Scientist: The target is a pyocin S6 family toxin immunity protein from Pseudomonas.

Target sequence: MSKPNLPIPVEQPQNKEAISMFLWISGFLPGDNKDDSLKYELNVPREFERKVLDTLGWTDLENSPEGDWLLNTMQVQQIAKIVGESLPEDLDLFIGVTA

Starting minibinder: SLNFTPEQKRKRRRYFKRMLVIQLAKAYSAAKGGEVSDAEKDRFNEYAQIAADVLEAIYDAVGDDGLSDEIIERIIEILVPIVLPILLNN

Co-folded model of the target and the binder:
Amino acid sequence: MSKPNLPIPVEQPQNKEAISMFLWISGFLPGDNKDDSLKYELNVPREFERKVLDTLGWTDLENSPEGDWLLNTMQVQQIAKIVGESLPEDLDLFIGVTA
Amino acid sequence: SLNFTPEQKRKRRRYFKRMLVIQLAKAYSAAKGGEVSDAEKDRFNEYAQIAADVLEAIYDAVGDDGLSDEIIERIIEILVPIVLPILLNN
Repeated sequence: MSKPNLPIPVEQPQNKEAISMFLWISGFLPGDNKDDSLKYELNVPREFERKVLDTLGWTDLENSPEGDWLLNTMQVQQIAKIVGESLPEDLDLFIGVTA
Repeated sequence: SLNFTPEQKRKRRRYFKRMLVIQLAKAYSAAKGGEVSDAEKDRFNEYAQIAADVLEAIYDAVGDDGLSDEIIERIIEILVPIVLPILLNN
């Protein structure tokens, strides 16, 4: 007998997975460069999470697109203002949801 | 498409490497419980370069050069649990 594969969501606290999830920014050298090591990382603080999601057009962490996505110049500038921190504009920056 | 120009192939290869580095960094940090050193970040890049070389050799051999985002994600999902224990054991 297989373990129950119940596709029907039982009444569960969906907050638990959302609480462990957060937005993460990563940075790499741009251009035709052979060095693909990670140059920058930032955990987006919870207090700025909603505003950053709004900038991206994402509803919430659970329903965000999977993977890591390249930020354009406008998004980088908007996120920098939201978090109150200078983001390295000389890098290619990606943002994604981490659990 | 599967008929990428040389420039498009270089960009897709770099994208694959960056995504693998990102996922290795995330998994390593979660398993080790701390900050990732520059030496460890260099190791992620080294493995990503090897993986990209292998993948490119396969494409050259079979004539299939499709590296869709879905395929890249699948390959990374397979590779991370294989590579991570090696990185954690030095």

Colleague: Every structure and every change in binding here is predicted, not measured.

Scientist: With the starting design as the reference, what is the net effect of the binder swap I22T?

Colleague: A large predicted loss in binding. I22, on the binder's first helix, rests against the target's strand residues W24, S26, F28 and F94 and its loop residue D68. With threonine, no reliable binding pose emerges. A smaller, polar side chain probably covers this largely aromatic surface poorly.

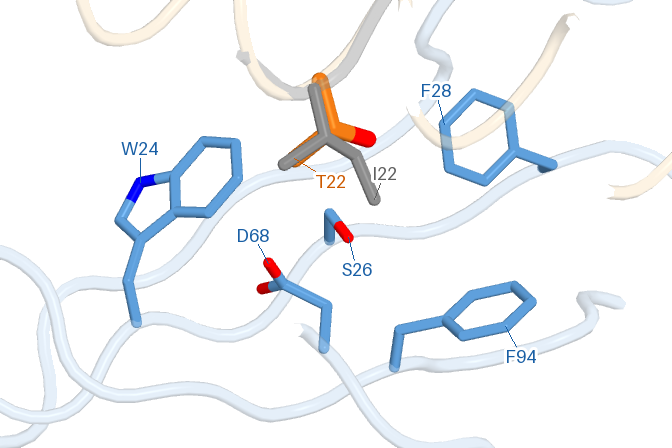
I22T laid onto the earlier pose, with the old side chain gray, the new one orange, and target residues W24, S26, F28, D68 and F94 blue. Throughout, dashed lines are the polar contacts of just the one model drawn; the text goes by what most predictions agree on, which may be fewer bonds.

Scientist: Might the R18Y variant be expected to bind more poorly?

Colleague: Yes, much poorer binding is expected. R18, also on the first helix, lies against the target's F28 and F94, hydrogen-bonds to its L29 backbone and forms a salt bridge with its D92. The tyrosine variant has no dependable pose. A ring might suit those phenylalanines, but it lacks arginine's charge and flexible reach.

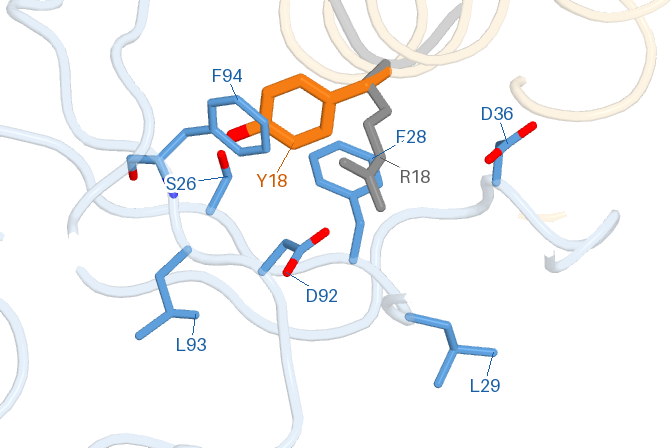
R18Y laid onto the earlier pose, with target residues including F28, L29, D92 and F94.

Scientist: I'm curious whether I22L leaves the target bound more firmly.

Colleague: No, far less firmly, by prediction. The binder adopts a different pose, where leucine retains only the target's F28 from isoleucine's patch. Leucine is the same size but branches farther from the backbone, so shape seems to matter as well as hydrophobicity.

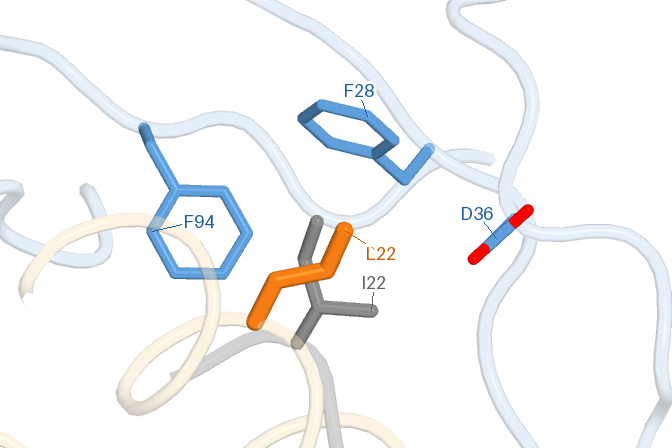
I22L, with the old binder laid onto the new pose, beside target residues F28, D36 and F94.

Scientist: If the reference acquires I22M, which way would binding move?

Colleague: Sharply downward, most likely. The pose again differs, with methionine touching the target's F28 and F94 but missing W24, S26 and D68. A flexible, unbranched chain apparently cannot reproduce isoleucine's compact fit.

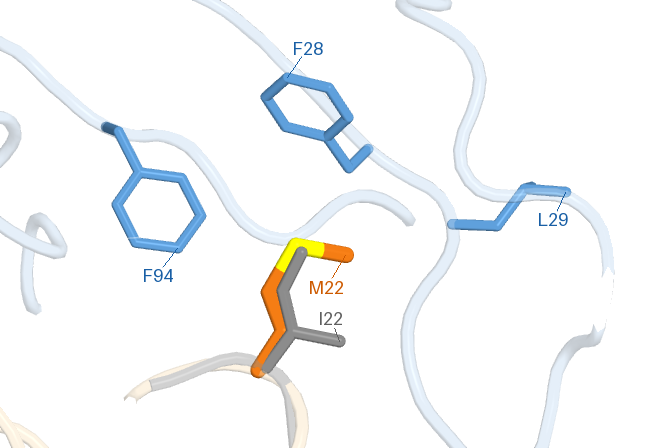
I22M, with the old binder laid onto the new pose, beside target residues F28, L29 and F94.

Scientist: What does E56D do to binding?

Colleague: It strengthens predicted binding, and this variant becomes the reference. The swap shortens a side chain on the binder's second helix while keeping its negative charge. Neither residue makes a lasting contact with the target, so the contacts don't explain the gain.

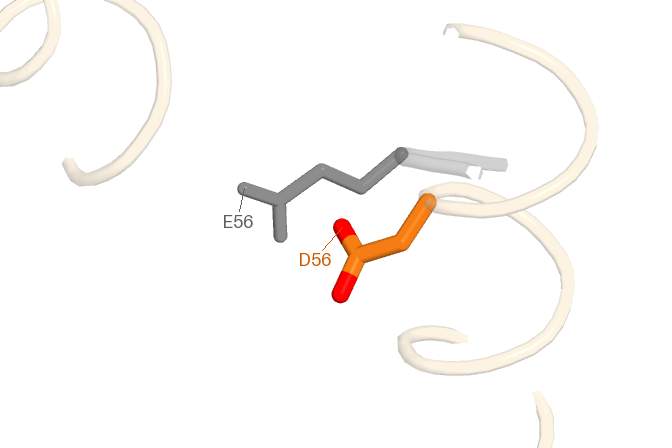
E56D, with no target residue close enough to draw.

Scientist: What is the net effect of adding I71Q?

Colleague: A predicted gain, so the reference now carries E56D and I71Q. Position 71, on the binder's third helix, has no steady contact with the target as either hydrophobic isoleucine or polar glutamine.

Contacts do change elsewhere. The binder's R14 now leans on the target's G31, Y15 on F94, and F44 on L38. Meanwhile R14 gives up its hydrogen bond to the target's L29 backbone and its salt bridge with D36, and I22 leaves S26. The swap may subtly adjust how the helices sit, but that is an inference.

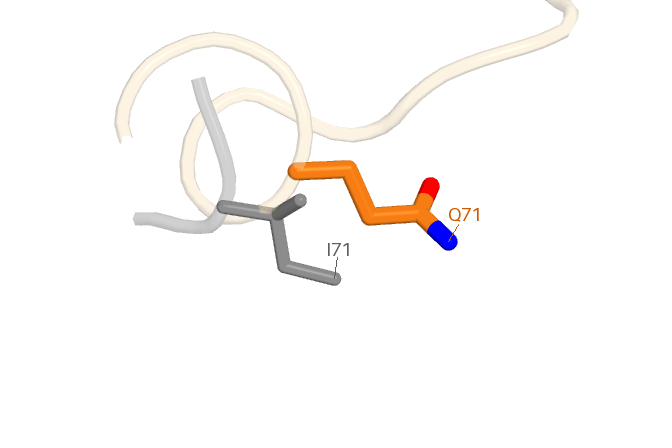
I71Q, with no target residue close enough to draw.

Scientist: Might N45W be expected to bind more poorly?

Colleague: Yes, it should bind far worse. N45, on the second helix, touches the target's loop at S37 and hydrogen-bonds to the L38 backbone. Tryptophan rests on L38 without that bond, and the pose shifts. The binder's K17 loses its packing on the target's D36, as do A25 on W24 and F44 on L38. The ring is probably too bulky for a spot that suits a small amide.

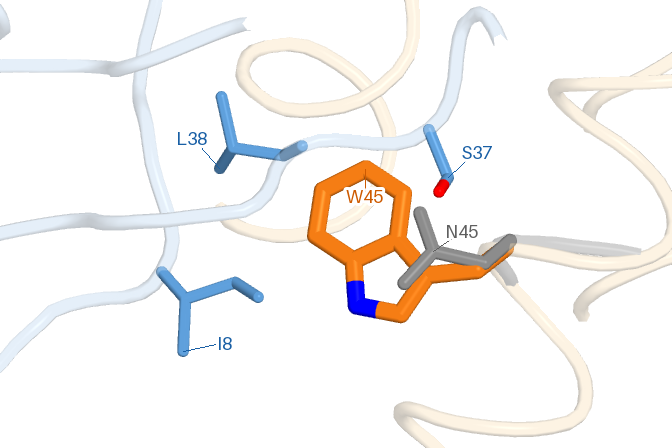
N45W, with the old binder laid onto the new pose, beside target residues I8, S37 and L38.

Scientist: Does K17E leave the target bound more firmly than the reference does?

Colleague: No, the prediction is much weaker binding. K17, on the first helix, lies against the target's D36 and forms a salt bridge with it. The glutamate variant yields no trustworthy pose. Reversing the charge likely turns attraction to this acidic loop into repulsion.

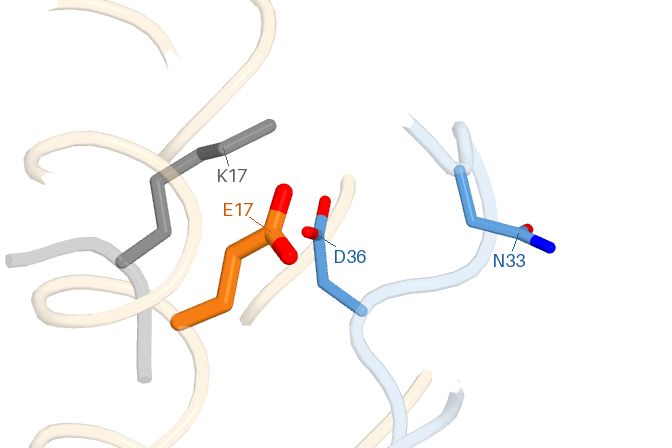
K17E laid onto the earlier pose, beside target residues N33 and D36.

Scientist: Suppose the reference acquires R14G. Where would binding go?

Colleague: Steeply downward, most likely. R14, on the first helix, sits against the target's G31 and hydrogen-bonds to its backbone, whereas glycine makes no steady contact. The pose shifts, the binder's Y15 leaves the target's F94, and R18 loses both F28 and its bond to the L29 backbone. Removing the side chain plausibly frees this end of the interface, and glycine may also loosen the helix.

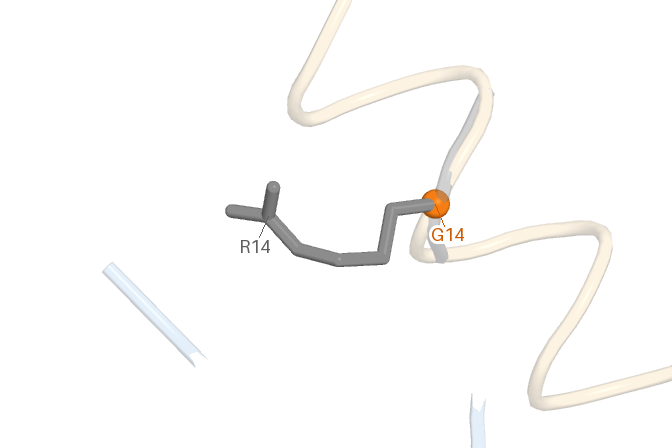
R14G, with the old binder laid onto the new pose and no target residue close enough to draw.

Scientist: What does I22V do to binding?

Colleague: It greatly weakens it, according to the prediction. In the reference, I22 touches the target's W24, F28, D68 and F94. Valine keeps only the phenylalanines, in a different pose. It branches like isoleucine but is one carbon smaller, which suggests that the site needs the full volume as well as the shape.

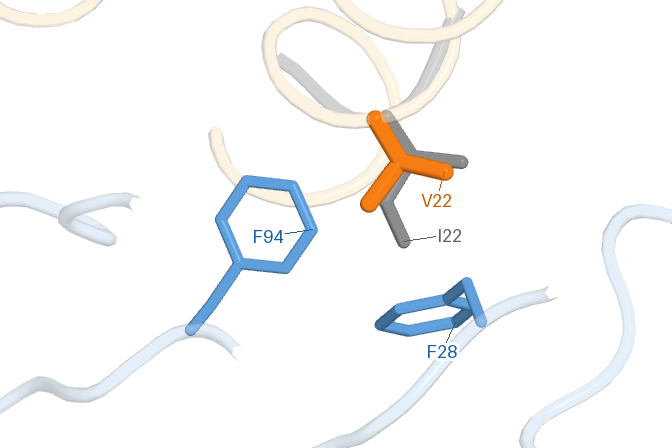
I22V, with the old binder laid onto the new pose, beside target residues F28 and F94.

Scientist: What is the net effect on binding of K26E?

Colleague: A large computed loss. K26, on the first helix, runs along the target's W24 and T98, forms a salt bridge with D68 and hydrogen-bonds to the V97 backbone. The variant docks differently, with glutamate against the target's G31 instead. Glutamate cannot donate that hydrogen bond and would probably repel D68.

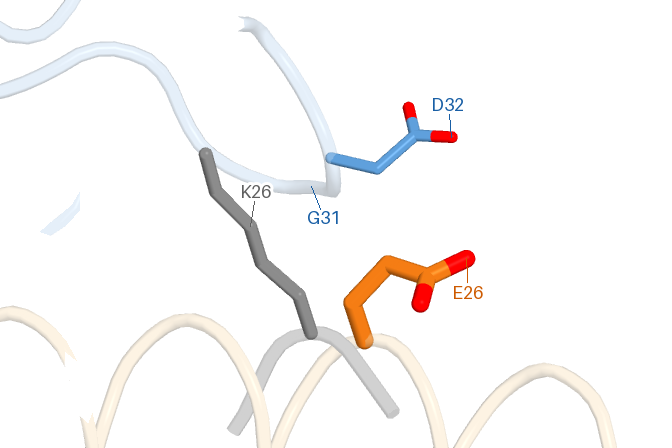
K26E, with the old binder laid onto the new pose, beside target residues G31 and D32.

Scientist: Might I22L bind more poorly now that the reference carries E56D and I71Q?

Colleague: Yes, far poorer binding is expected here too. Where isoleucine fits against the target's W24, F28, D68 and F94, leucine now leaves the binder without a credible pose. The dependence on isoleucine's shape appears to hold in both backgrounds.

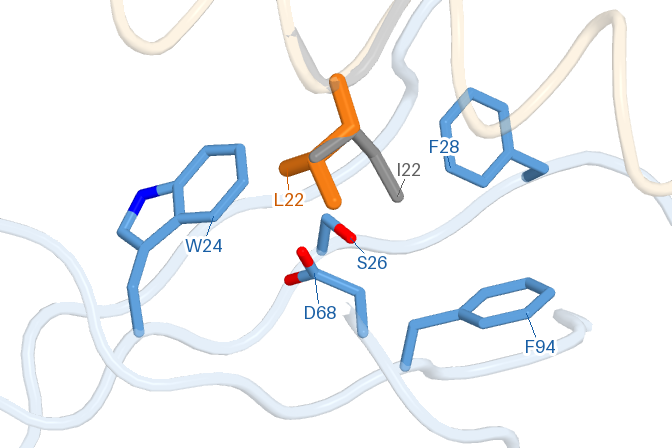
I22L laid onto the earlier pose, with target residues W24, S26, F28, D68 and F94.

Scientist: I wonder whether R18L holds the target more firmly.

Colleague: No, much less firmly in the prediction. Leucine keeps the target's F28 and F94 and also touches D36, but the D92 salt bridge and the L29 backbone bond are gone. The pose shifts, costing the binder's Y15 its contact with the target's F94, K17 its packing on D36, and K26 its bond to V97. Together with tyrosine, this suggests that nonpolar contact cannot replace arginine's charged, hydrogen-bonding tip.

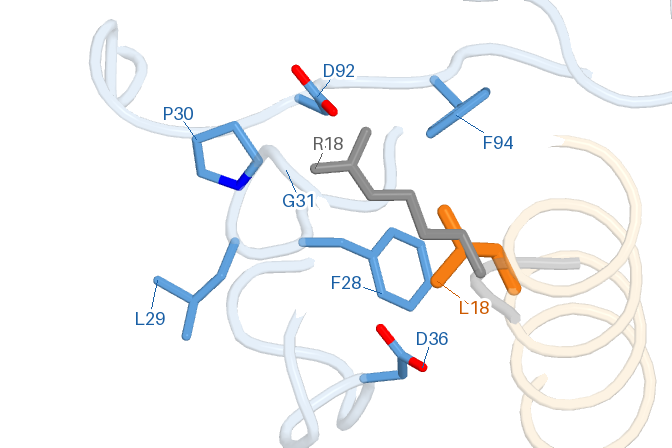
R18L among target residues including F28, L29, D36, D92 and F94.

Scientist: If the reference takes on K26N, which direction would binding move?

Colleague: Well downward, most likely. The pose changes, and asparagine meets the target's G31 and D32 instead of W24, D68, V97 and T98. Since a neutral residue also fares badly, repulsion alone is unlikely to explain glutamate's result. Both lack lysine's length and positive charge.

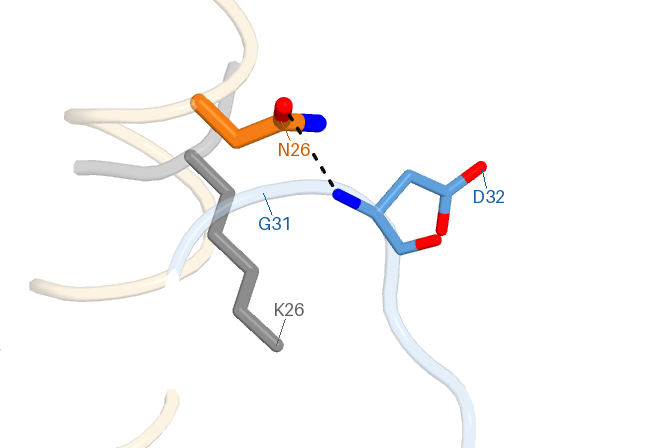
K26N, with the old binder laid onto the new pose, beside target residues G31 and D32.

Scientist: What does Q23N do to binding?

Colleague: Nothing notable; predicted binding holds steady and the reference stays. Q23, on the first helix, hydrogen-bonds to the target's D68 in the starting design but only grazes it in the reference. The shorter asparagine makes no lasting contact, and there seems to be little to lose.

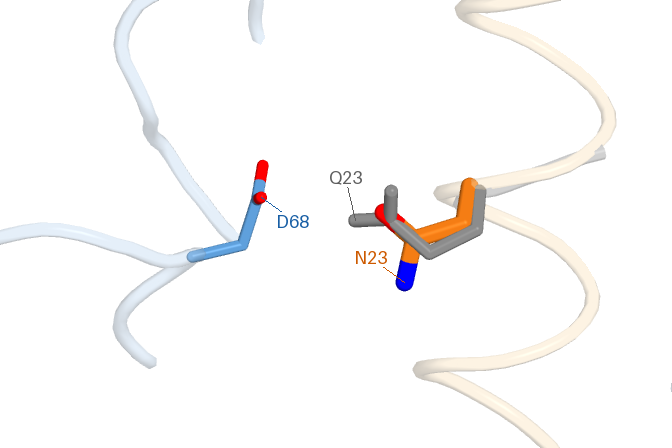
Q23N near target residue D68.

Scientist: And the net effect of Q49F?

Colleague: A large predicted loss. Q49, on the second helix, lies against the target's D36 and hydrogen-bonds to it and to the backbone of K34 and D36. Phenylalanine merely brushes K34. The pose shifts, separating the binder's R14 from the target's G31 and A52 from D36. The binder's D53 also moves away from the like-charged D36, but any relief is evidently insufficient. This polar loop probably needs hydrogen bonds that the ring cannot offer.

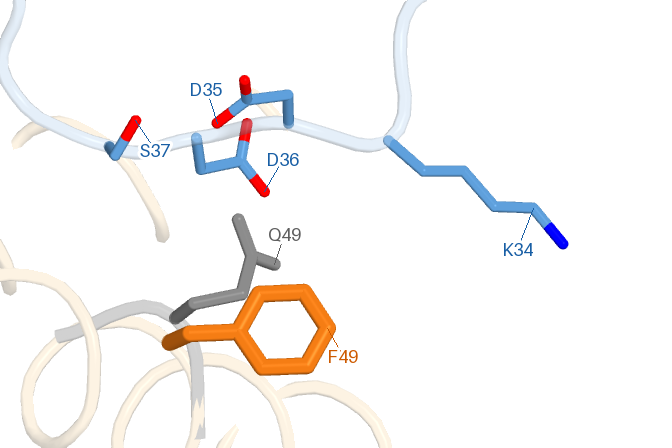
Q49F beside target residues K34, D35, D36 and S37.

Scientist: Might D56T be expected to bind more poorly?

Colleague: No, binding should be similar, and the reference is kept. The binder's D56 now lies near the target's D36, a potentially repulsive pairing, while neutral threonine makes no steady contact. Removing the charge brings no clear benefit, so that repulsion is probably minor.

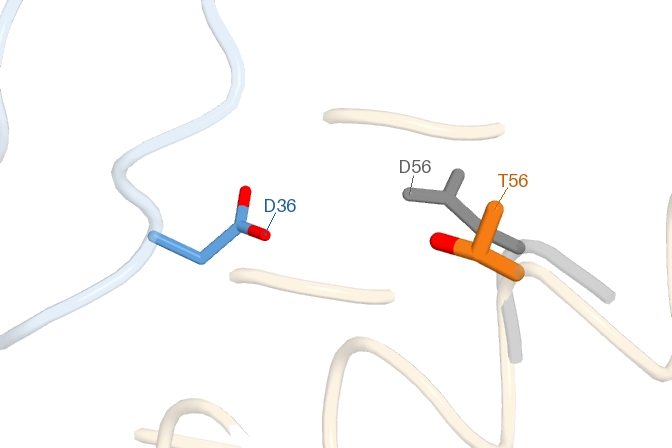
D56T near target residue D36.

Scientist: Which design comes out best overall?

Colleague: The one carrying E56D and I71Q, which is predicted to bind far better than the start, with a confidently modelled interface.

Final sequence: SLNFTPEQKRKRRRYFKRMLVIQLAKAYSAAKGGEVSDAEKDRFNEYAQIAADVLDAIYDAVGDDGLSDEQIERIIEILVPIVLPILLNN

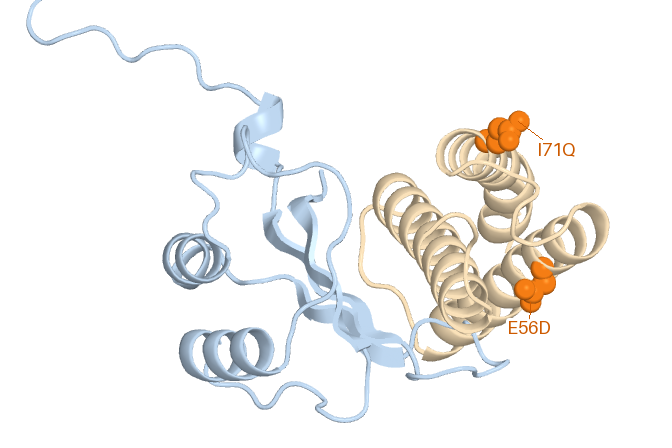
The final complex, with the target pale blue, the binder pale orange, and the side chains changed by E56D and I71Q as orange spheres.

Scientist: What does this target want from a binder?

Colleague: The predictions favor a helix laid across the target's aromatic W24, F28 and F94, with isoleucine at binder position 22. Threonine, valine, leucine and methionine all fall far short there. Around it they favor long, positive side chains: R18 for the target's D92 and L29 backbone, K26 for D68 and the V97 backbone, K17 for D36, and R14 for the G31 backbone. On the second helix, they favor the amides N45 and Q49, which hydrogen-bond to the target's loop from K34 to L38.

They argue against reversing the lysines' charges, replacing the arginines with uncharged residues, or putting aromatic rings in place of those amides. Positions 23 and 56 tolerate the small changes tried. Both predicted gains come from positions with no steady target contact at the time, so the results favor preserving the central contacts and exploring beyond them.